# Shaping a nanobody against a putative ankyrin-like protein

A phenylalanine projects from a helix of the target, a putative ankyrin-like protein, offering a binder an aromatic surface in a site that also holds several arginines.

Target sequence: MTDGLSNEVIAGTFDLARQGRLGPLGEMLDAGVPVDVRNPRGDTLLIIAAYAEQTDVVADLIARGADKDAVNANGQTAVSCAVFRRNEPLLRMLLAAGADQDAGAHTAREVADQFQLTEMRAVLDSY

Starting nanobody (VHH): QVQLQESGGGLVQAGGSLRLSCAASGNSISDYTMGWYRQAPGKEREFVAGINDKGLTNYADSVKGRFTISRDNAKNTVYLQMNSLKPEDTAVYYCAVINFPPDSDDDPIVYWGQGTQVTVSS

A model of the two together, with the target as the first chain:
Amino acid sequence: MTDGLSNEVIAGTFDLARQGRLGPLGEMLDAGVPVDVRNPRGDTLLIIAAYAEQTDVVADLIARGADKDAVNANGQTAVSCAVFRRNEPLLRMLLAAGADQDAGAHTAREVADQFQLTEMRAVLDSY
Amino acid sequence: QVQLQESGGGLVQAGGSLRLSCAASGNSISDYTMGWYRQAPGKEREFVAGINDKGLTNYADSVKGRFTISRDNAKNTVYLQMNSLKPEDTAVYYCAVINFPPDSDDDPIVYWGQGTQVTVSS
Repeated sequence: MTDGLSNEVIAGTFDLARQGRLGPLGEMLDAGVPVDVRNPRGDTLLIIAAYAEQTDVVADLIARGADKDAVNANGQTAVSCAVFRRNEPLLRMLLAAGADQDAGAHTAREVADQFQLTEMRAVLDSY
Repeated sequence: QVQLQESGGGLVQAGGSLRLSCAASGNSISDYTMGWYRQAPGKEREFVAGINDKGLTNYADSVKGRFTISRDNAKNTVYLQMNSLKPEDTAVYYCAVINFPPDSDDDPIVYWGQGTQVTVSS
């Protein structure tokens, strides 16, 4: 399985996460794609799913033990992506699961302040 | 690469209205968060209004109720309708792309237009 894990399989797995294809994504993970696999820019499936606002995929990845605090090459985390997308349910899911809102070079608080996302900042402050 | 050109600025009496336009070229703006910022002489550039790809808007407290941001993705254009203008609204107004996607070769960045002057006389 790992010996057959090509760049194309990895890229396809990221596409499934972005598209919210929960069933096919689960099949790839069950077949041996690591839950914390990285694309060339350092993203994890969790980061991509959070930005794409695929809440069911995020929940499944968390249940599978995904690293909630992973930071990509641009300093982004799943939490900071949820803040930028202004997705309160997703943000609350990540924080309730124990994600560190201070992780990354673009922290969730900095994103909320920079773009005056005051309702997102209020959610962050409540945790 | 996105290039932004603002228009619609000028001189207006207090209480008047102006509509700014921001025409984008090079790439579609439909997937981007777009914003307006302004800079008065001797002051730091400040946020005015934003609109994301879902159409959700946000405003600085100083302009809430008076300014409206909108977008027309078919025309690749963002607008700022400014009503009930005050002398303290006098500034150069800049359109911006606010870019934060992962899975990108670029850093999260803000692209700026060249700016358009708005002058509100009392």

Residues are numbered sequentially along each chain, not by an antibody scheme. All structures were predictions, and every binding outcome was computed from them rather than measured.

That phenylalanine, target F84, initially lay against I98 and F100 of the binder's CDR3 loop. Further along CDR3, aspartates paired with target R18 and R41, while CDR2 reached target E53, R85, F115 and Q116. Each trial made replacements in the current lead, the best binder design up to that point.

## 1. P101Y and P102A

Together, P101Y and P102A were predicted to impair binding severely. In CDR3, P101 had rested on target Y51, and P102 on target I47, I48, Y51 and C81. The variant could not be placed reliably, so its contacts were unknown. Removing both prolines may have loosened the loop while sacrificing nonpolar packing. The starting design remained the current lead.

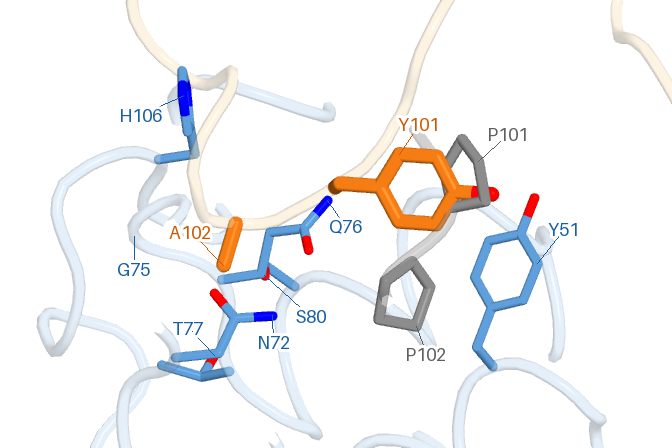
P101Y and P102A overlaid on the earlier pose near target Y51, Q76 and H106, with old side chains gray, new ones orange and target residues blue. Throughout, dashed lines are the polar contacts of just the one model drawn; the description keeps to bonds found in a majority of the models.

## 2. I109M and V110F

With I109M and V110F, computed binding went up. Neither CDR3 position touched the target consistently, before or after, although binder S104 gained a backbone hydrogen bond to target N74. An indirect effect on loop shape was plausible, but could not be assigned to either replacement. Both were carried forward.

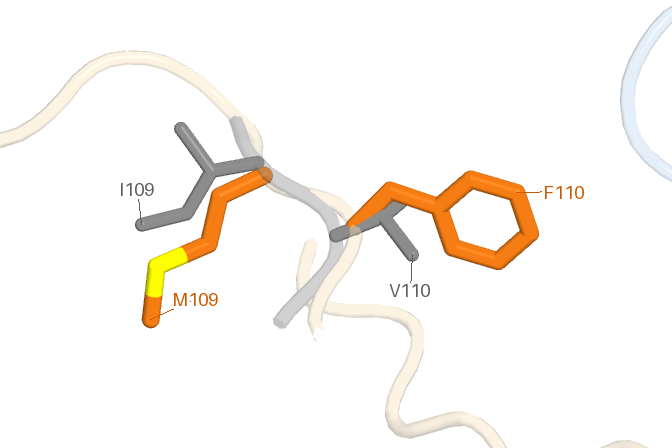
I109M and V110F, with no target residue near enough to draw.

## 3. P101F, D103L and S104G

The predicted effect of P101F, D103L and S104G was strongly negative. Binder D103 had formed salt bridges with target R18 and R41 and hydrogen bonds with N39 and D43, despite the latter's like charge. Its CDR3 neighbors P101 and S104 had contacted target Y51 and N74, respectively. No dependable pose emerged for the variant, which was dropped. Leucine cannot pair with arginine, making lost charge a likely contributor, though glycine may also have slackened the loop.

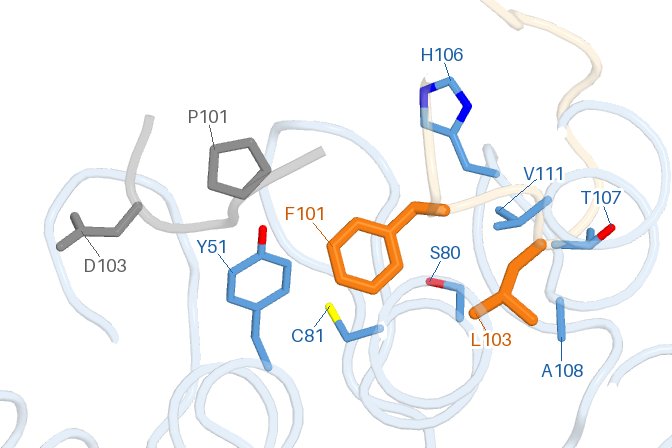
P101F and D103L superimposed on the earlier pose, with target Y51, S80, C81 and H106.

## 4. P102Y, D103K and D107Y

P102Y, D103K and D107Y were predicted to destabilize the complex greatly. Binder Y102 reached target R18 and Y51 but lacked the proline's packing on I47, I48 and C81. Binder K103 and Y107 found no lasting partners, and the links from F100 to target H106 and from S104 to target N74 disappeared. Probably lysine was repelled by the arginines and tyrosine was too bulky for the proline's niche. The current lead stood.

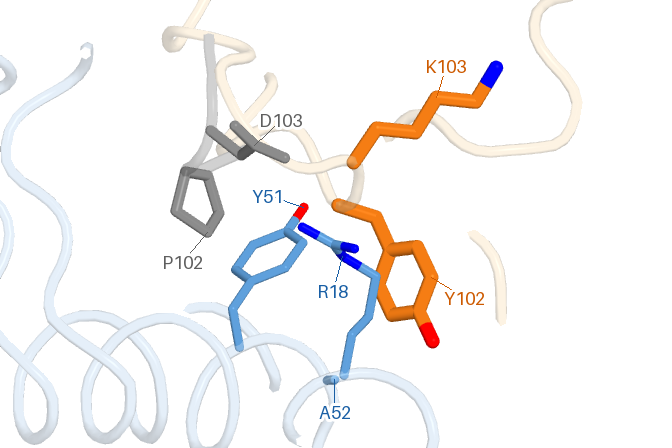
P102Y and D103K near target R18, Y51 and A52, with the old binder laid onto the new pose.

## 5. L56F and D105S

Computed binding went down sharply with L56F and D105S. In CDR2, L56 had lain against target R86 and hydrogen-bonded to it through the backbone; phenylalanine kept only the packing. In CDR3, residue 105 merely grazed target R41 as either aspartate or serine. The missing hydrogen bond or reduced attraction to R41 could have been responsible. Neither replacement was kept.

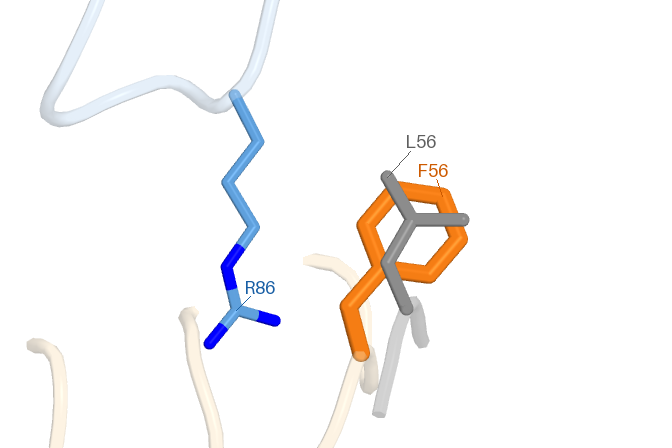
L56F beside target R86.

## 6. N58F and F100Y

Combining N58F with F100Y had a large negative predicted effect. Binder N58, in CDR2, had hydrogen-bonded to the backbone of target F115 and Q116, while F100 had nestled among target Q76, S80, C81, F84, H106 and V111. The variant's placement was uncertain, and it was discarded. A phenylalanine side chain cannot reproduce asparagine's hydrogen bonds, and tyrosine's hydroxyl may have crowded the pocket.

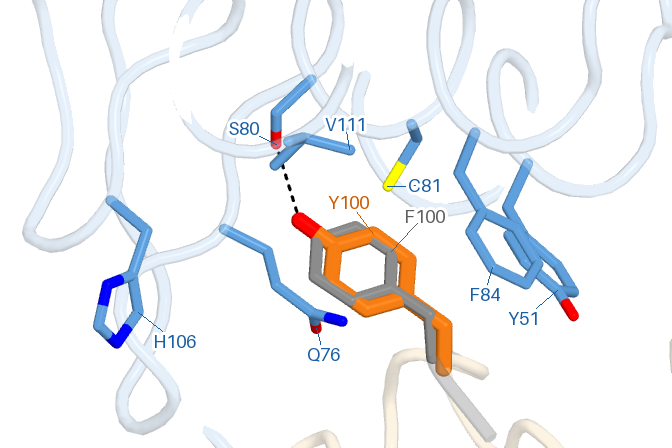
F100Y among target Q76, S80, C81, F84, H106 and V111.

## 7. I98F, D107L and P108T

I98F, D107L and P108T left computed binding about the same. In CDR3, F98 covered target F84 and F115 as isoleucine had, L107 settled against target N74, and T108 lost the proline's contact with target H106. Elsewhere, gains such as binder T33 on target F84 came with losses such as binder P102 on target C81. These changes may have cancelled out, and the current lead was retained.

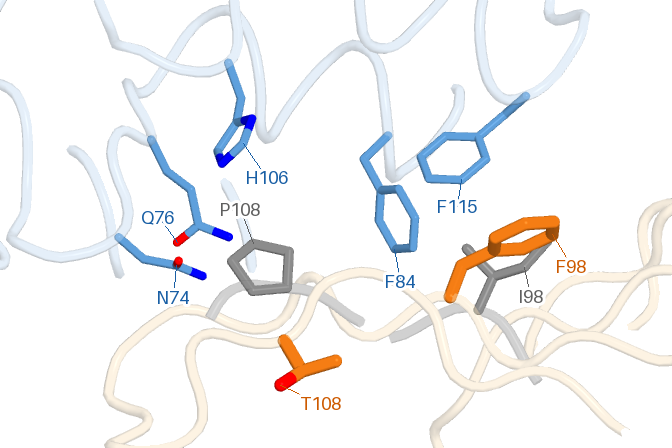
I98F and P108T with target N74, Q76, F84, H106 and F115.

## 8. P101I and S104D

P101I and S104D were predicted to improve binding. Binder I101 preserved the packing on target Y51, while D104 gave up a backbone hydrogen bond to target N74 and only brushed R41. Binder T33, F100 and M109 gained packing on target F84, Y51 and H106, respectively, although L56 lost its hydrogen bond to target R86 and P102 its contact with target C81. The loop may have settled more snugly, or the added negative charge may have suited the nearby arginine. Both replacements entered the current lead.

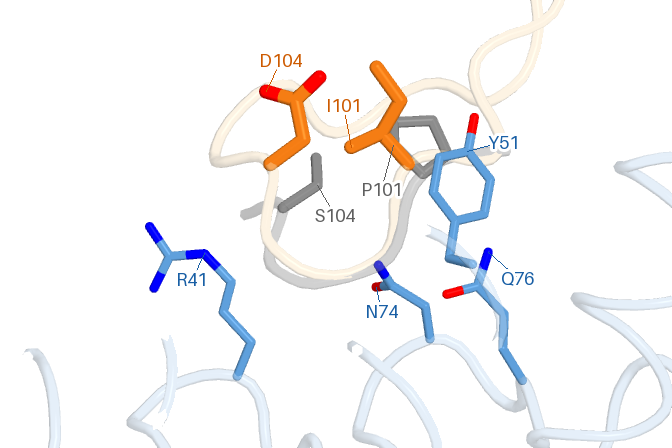
P101I and S104D with target R41, Y51, N74 and Q76.

## 9. N58S, D107N and P108R

N58S, D107N and P108R were predicted to stabilize the complex. Binder S58 kept the hydrogen bond to the backbone of target F115 and packed against Q116 instead of bonding to it. Framework residue F47 gained contact with target F115. In CDR3, N107 scarcely reached target N74, and R108 had no regular partner. A smaller polar residue at 58 may have allowed a closer fit, but its contribution was not isolated. All three were carried forward.

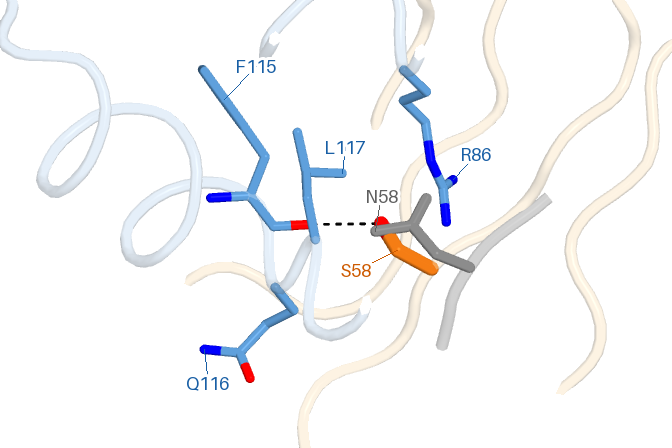
N58S beside target R86, F115, Q116 and L117.

## 10. S58A and F110H

After S58A and F110H, computed binding went down steeply. Without a hydroxyl, binder A58 lost the hydrogen bond to target F115 and made only glancing contacts. Binder F110 had by now come to rest on target F115, whereas histidine just skimmed Q114. Both replacements appeared to loosen the hold on the same patch, and neither was adopted.

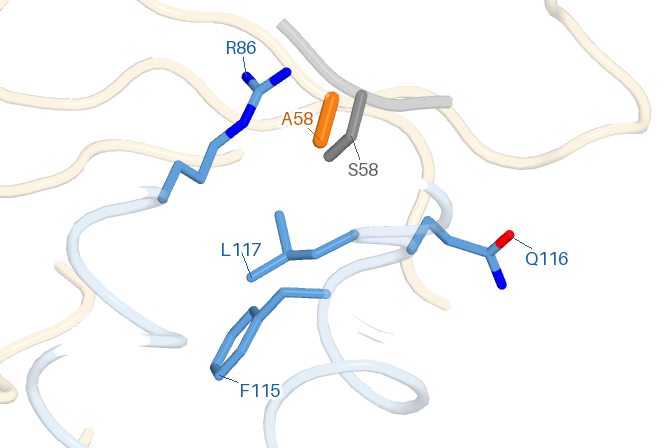
S58A beside target R86, F115, Q116 and L117.

## 11. F100R and P102A

F100R with P102A was predicted to impair binding greatly. Binder F100 had filled the pocket around target C81, F84 and V111, and P102 had covered target I47, I48 and Y51. With no trustworthy pose for the variant, the explanation rested on chemistry: burying arginine's charge is costly, and alanine offers less surface than proline. The current lead stayed.

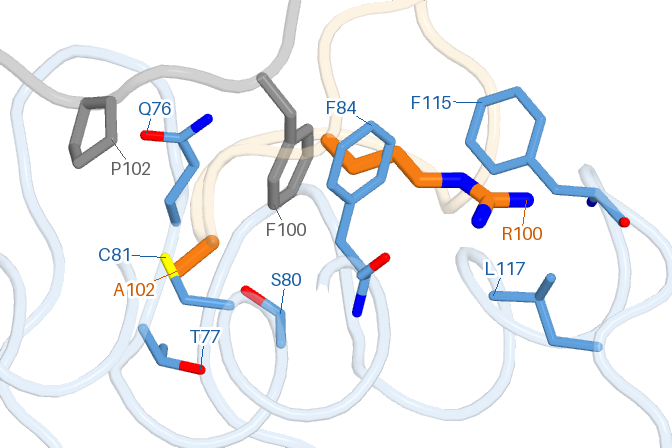
F100R and P102A overlaid on the earlier pose, with target Q76, C81, F84 and F115.

## 12. T33D and F100R

For T33D and F100R, the predicted effect was strongly negative. Both T33, in CDR1, and F100 had leaned on target F84, and the variant had no convincing binding position. Charged groups probably suited this aromatic surface poorly. Sharing F100R with trial 11 cast suspicion on the arginine, although it was never tested alone. Both replacements were set aside.

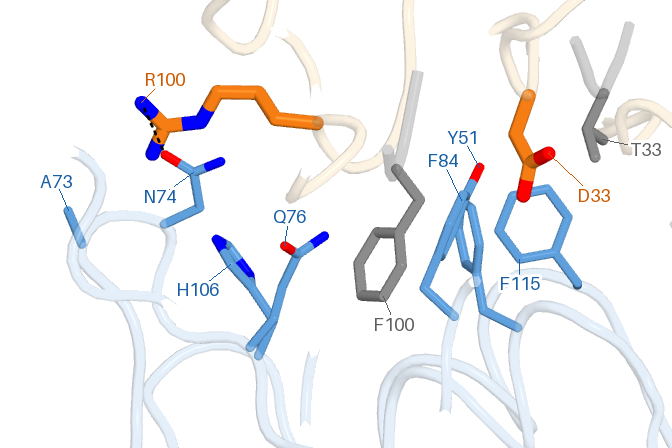
T33D and F100R with target Y51, Q76, F84, H106 and F115.

## 13. K54R and I101H

K54R and I101H had an essentially neutral predicted effect. In CDR2, arginine reproduced lysine's salt bridge with target E53 and its hydrogen bond to the R85 backbone. Binder H101 still lay against target Y51 and added a hydrogen bond to it, perhaps merely replacing one made with water. The current lead was unchanged.

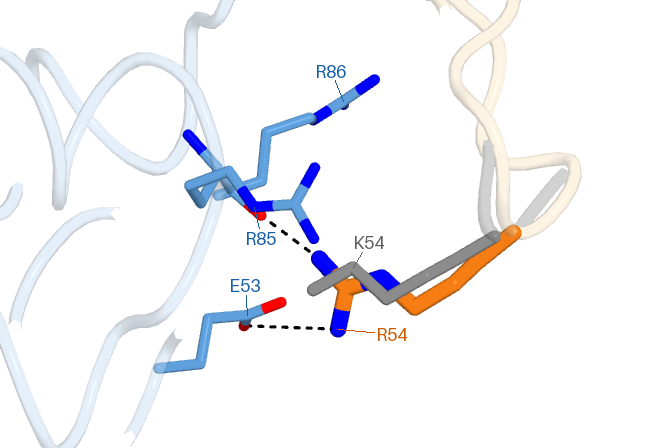
K54R with target E53, R85 and R86.

## 14. N99R and I101P

Computed binding held roughly steady with N99R and I101P. Binder N99 had lacked a stable partner, and arginine only grazed target F84. The restored proline touched target Y51, N74 and Q76 lightly, while binder L56 regained its backbone hydrogen bond to target R86, possibly offsetting looser packing on Y51. Neither replacement was retained.

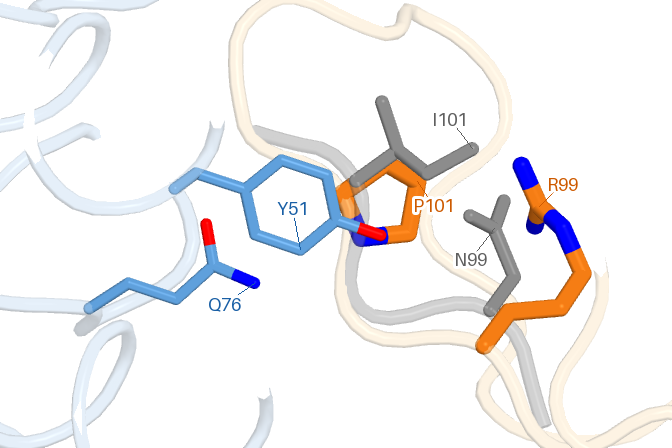
N99R and I101P with target Y51 and Q76.

## 15. N99R, I101P and D104S

N99R, I101P and D104S were predicted to make little difference to binding. Binder R99 and P101 behaved as in trial 14, S104 hovered near target R41 and N74, and N107 gained packing on target N74. Since only D104S separated these two trials, the charge at 104 appeared dispensable in this background. The contacts did not explain why undoing trial 8 cost so little alongside N99R. The current lead remained.

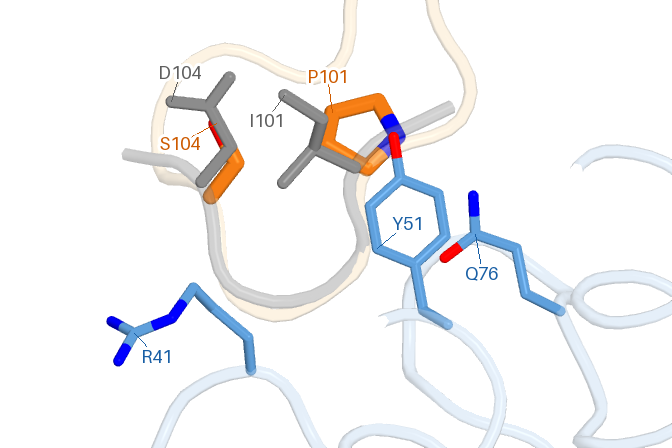
I101P and D104S with target R41, Y51 and Q76.

## 16. S58P and D104E

S58P and D104E were predicted to destabilize the complex severely. Binder P58 met target L117 but lost serine's hydrogen bond to F115 and packing on Q116, and neighboring T57 lost its backbone hydrogen bond to target R86. Binder E104 kept its negative charge and stayed peripheral. Proline, which cannot donate a hydrogen bond and constrains the backbone, was the likelier cause. Neither replacement was kept.

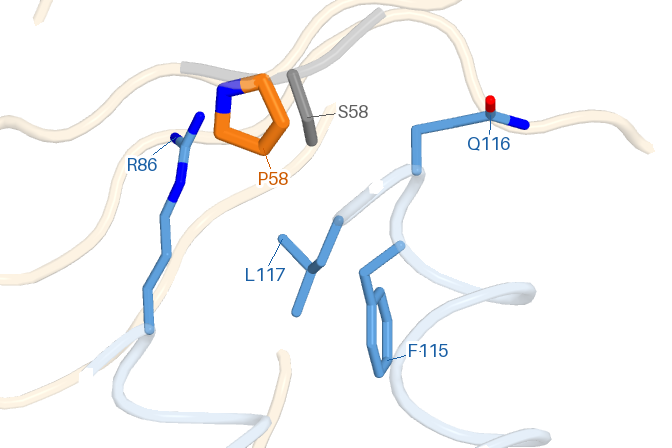
S58P beside target R86, F115, Q116 and L117.

## The resulting design

The best design came from trial 9. It carried N58S, P101I, S104D, D107N, P108R, I109M and V110F, and was predicted to bind far better than the start.

Final sequence: QVQLQESGGGLVQAGGSLRLSCAASGNSISDYTMGWYRQAPGKEREFVAGINDKGLTSYADSVKGRFTISRDNAKNTVYLQMNSLKPEDTAVYYCAVINFIPDDDDNRMFYWGQGTQVTVSS

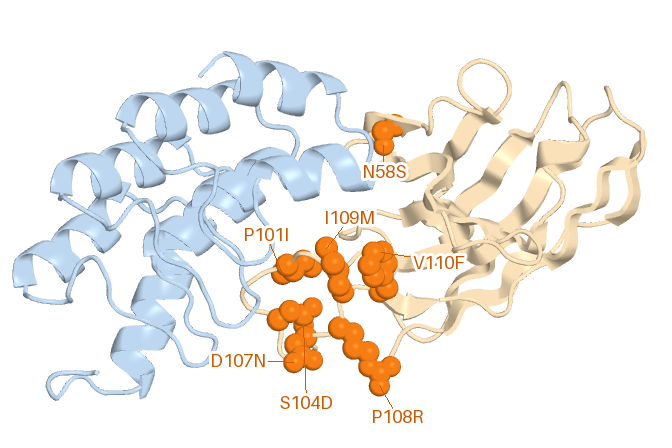
The whole final complex, with the target pale blue, the binder pale orange and side chains that differ from the start as orange spheres.

## What this target wants from a binder

The predictions favored a nonpolar CDR3 core: phenylalanine at 100 in the pocket beside target F84, proline at 102 against target I47, I48 and Y51, and a hydrophobic residue at 98. Position 101 accommodated isoleucine, proline or histidine near target Y51. Binder T33 added packing on target F84, while F47, M109 and F110 gathered around target F115.

Around that core, they favored aspartates at 103 and 105 facing the target's R18 and R41 patch, D53 opposite target R85, and a positive residue at 54 for target E53. Position 58 suited a small hydrogen-bonding side chain directed at the backbone of target F115.

Because replacements came in groups, the warnings are inferences. The predictions disfavored variants that put charge against target F84, removed the negative charge at 103 or 105, replaced F100 or P102, placed large aromatic rings at 56 or 101, or took away hydrogen bonding at 58.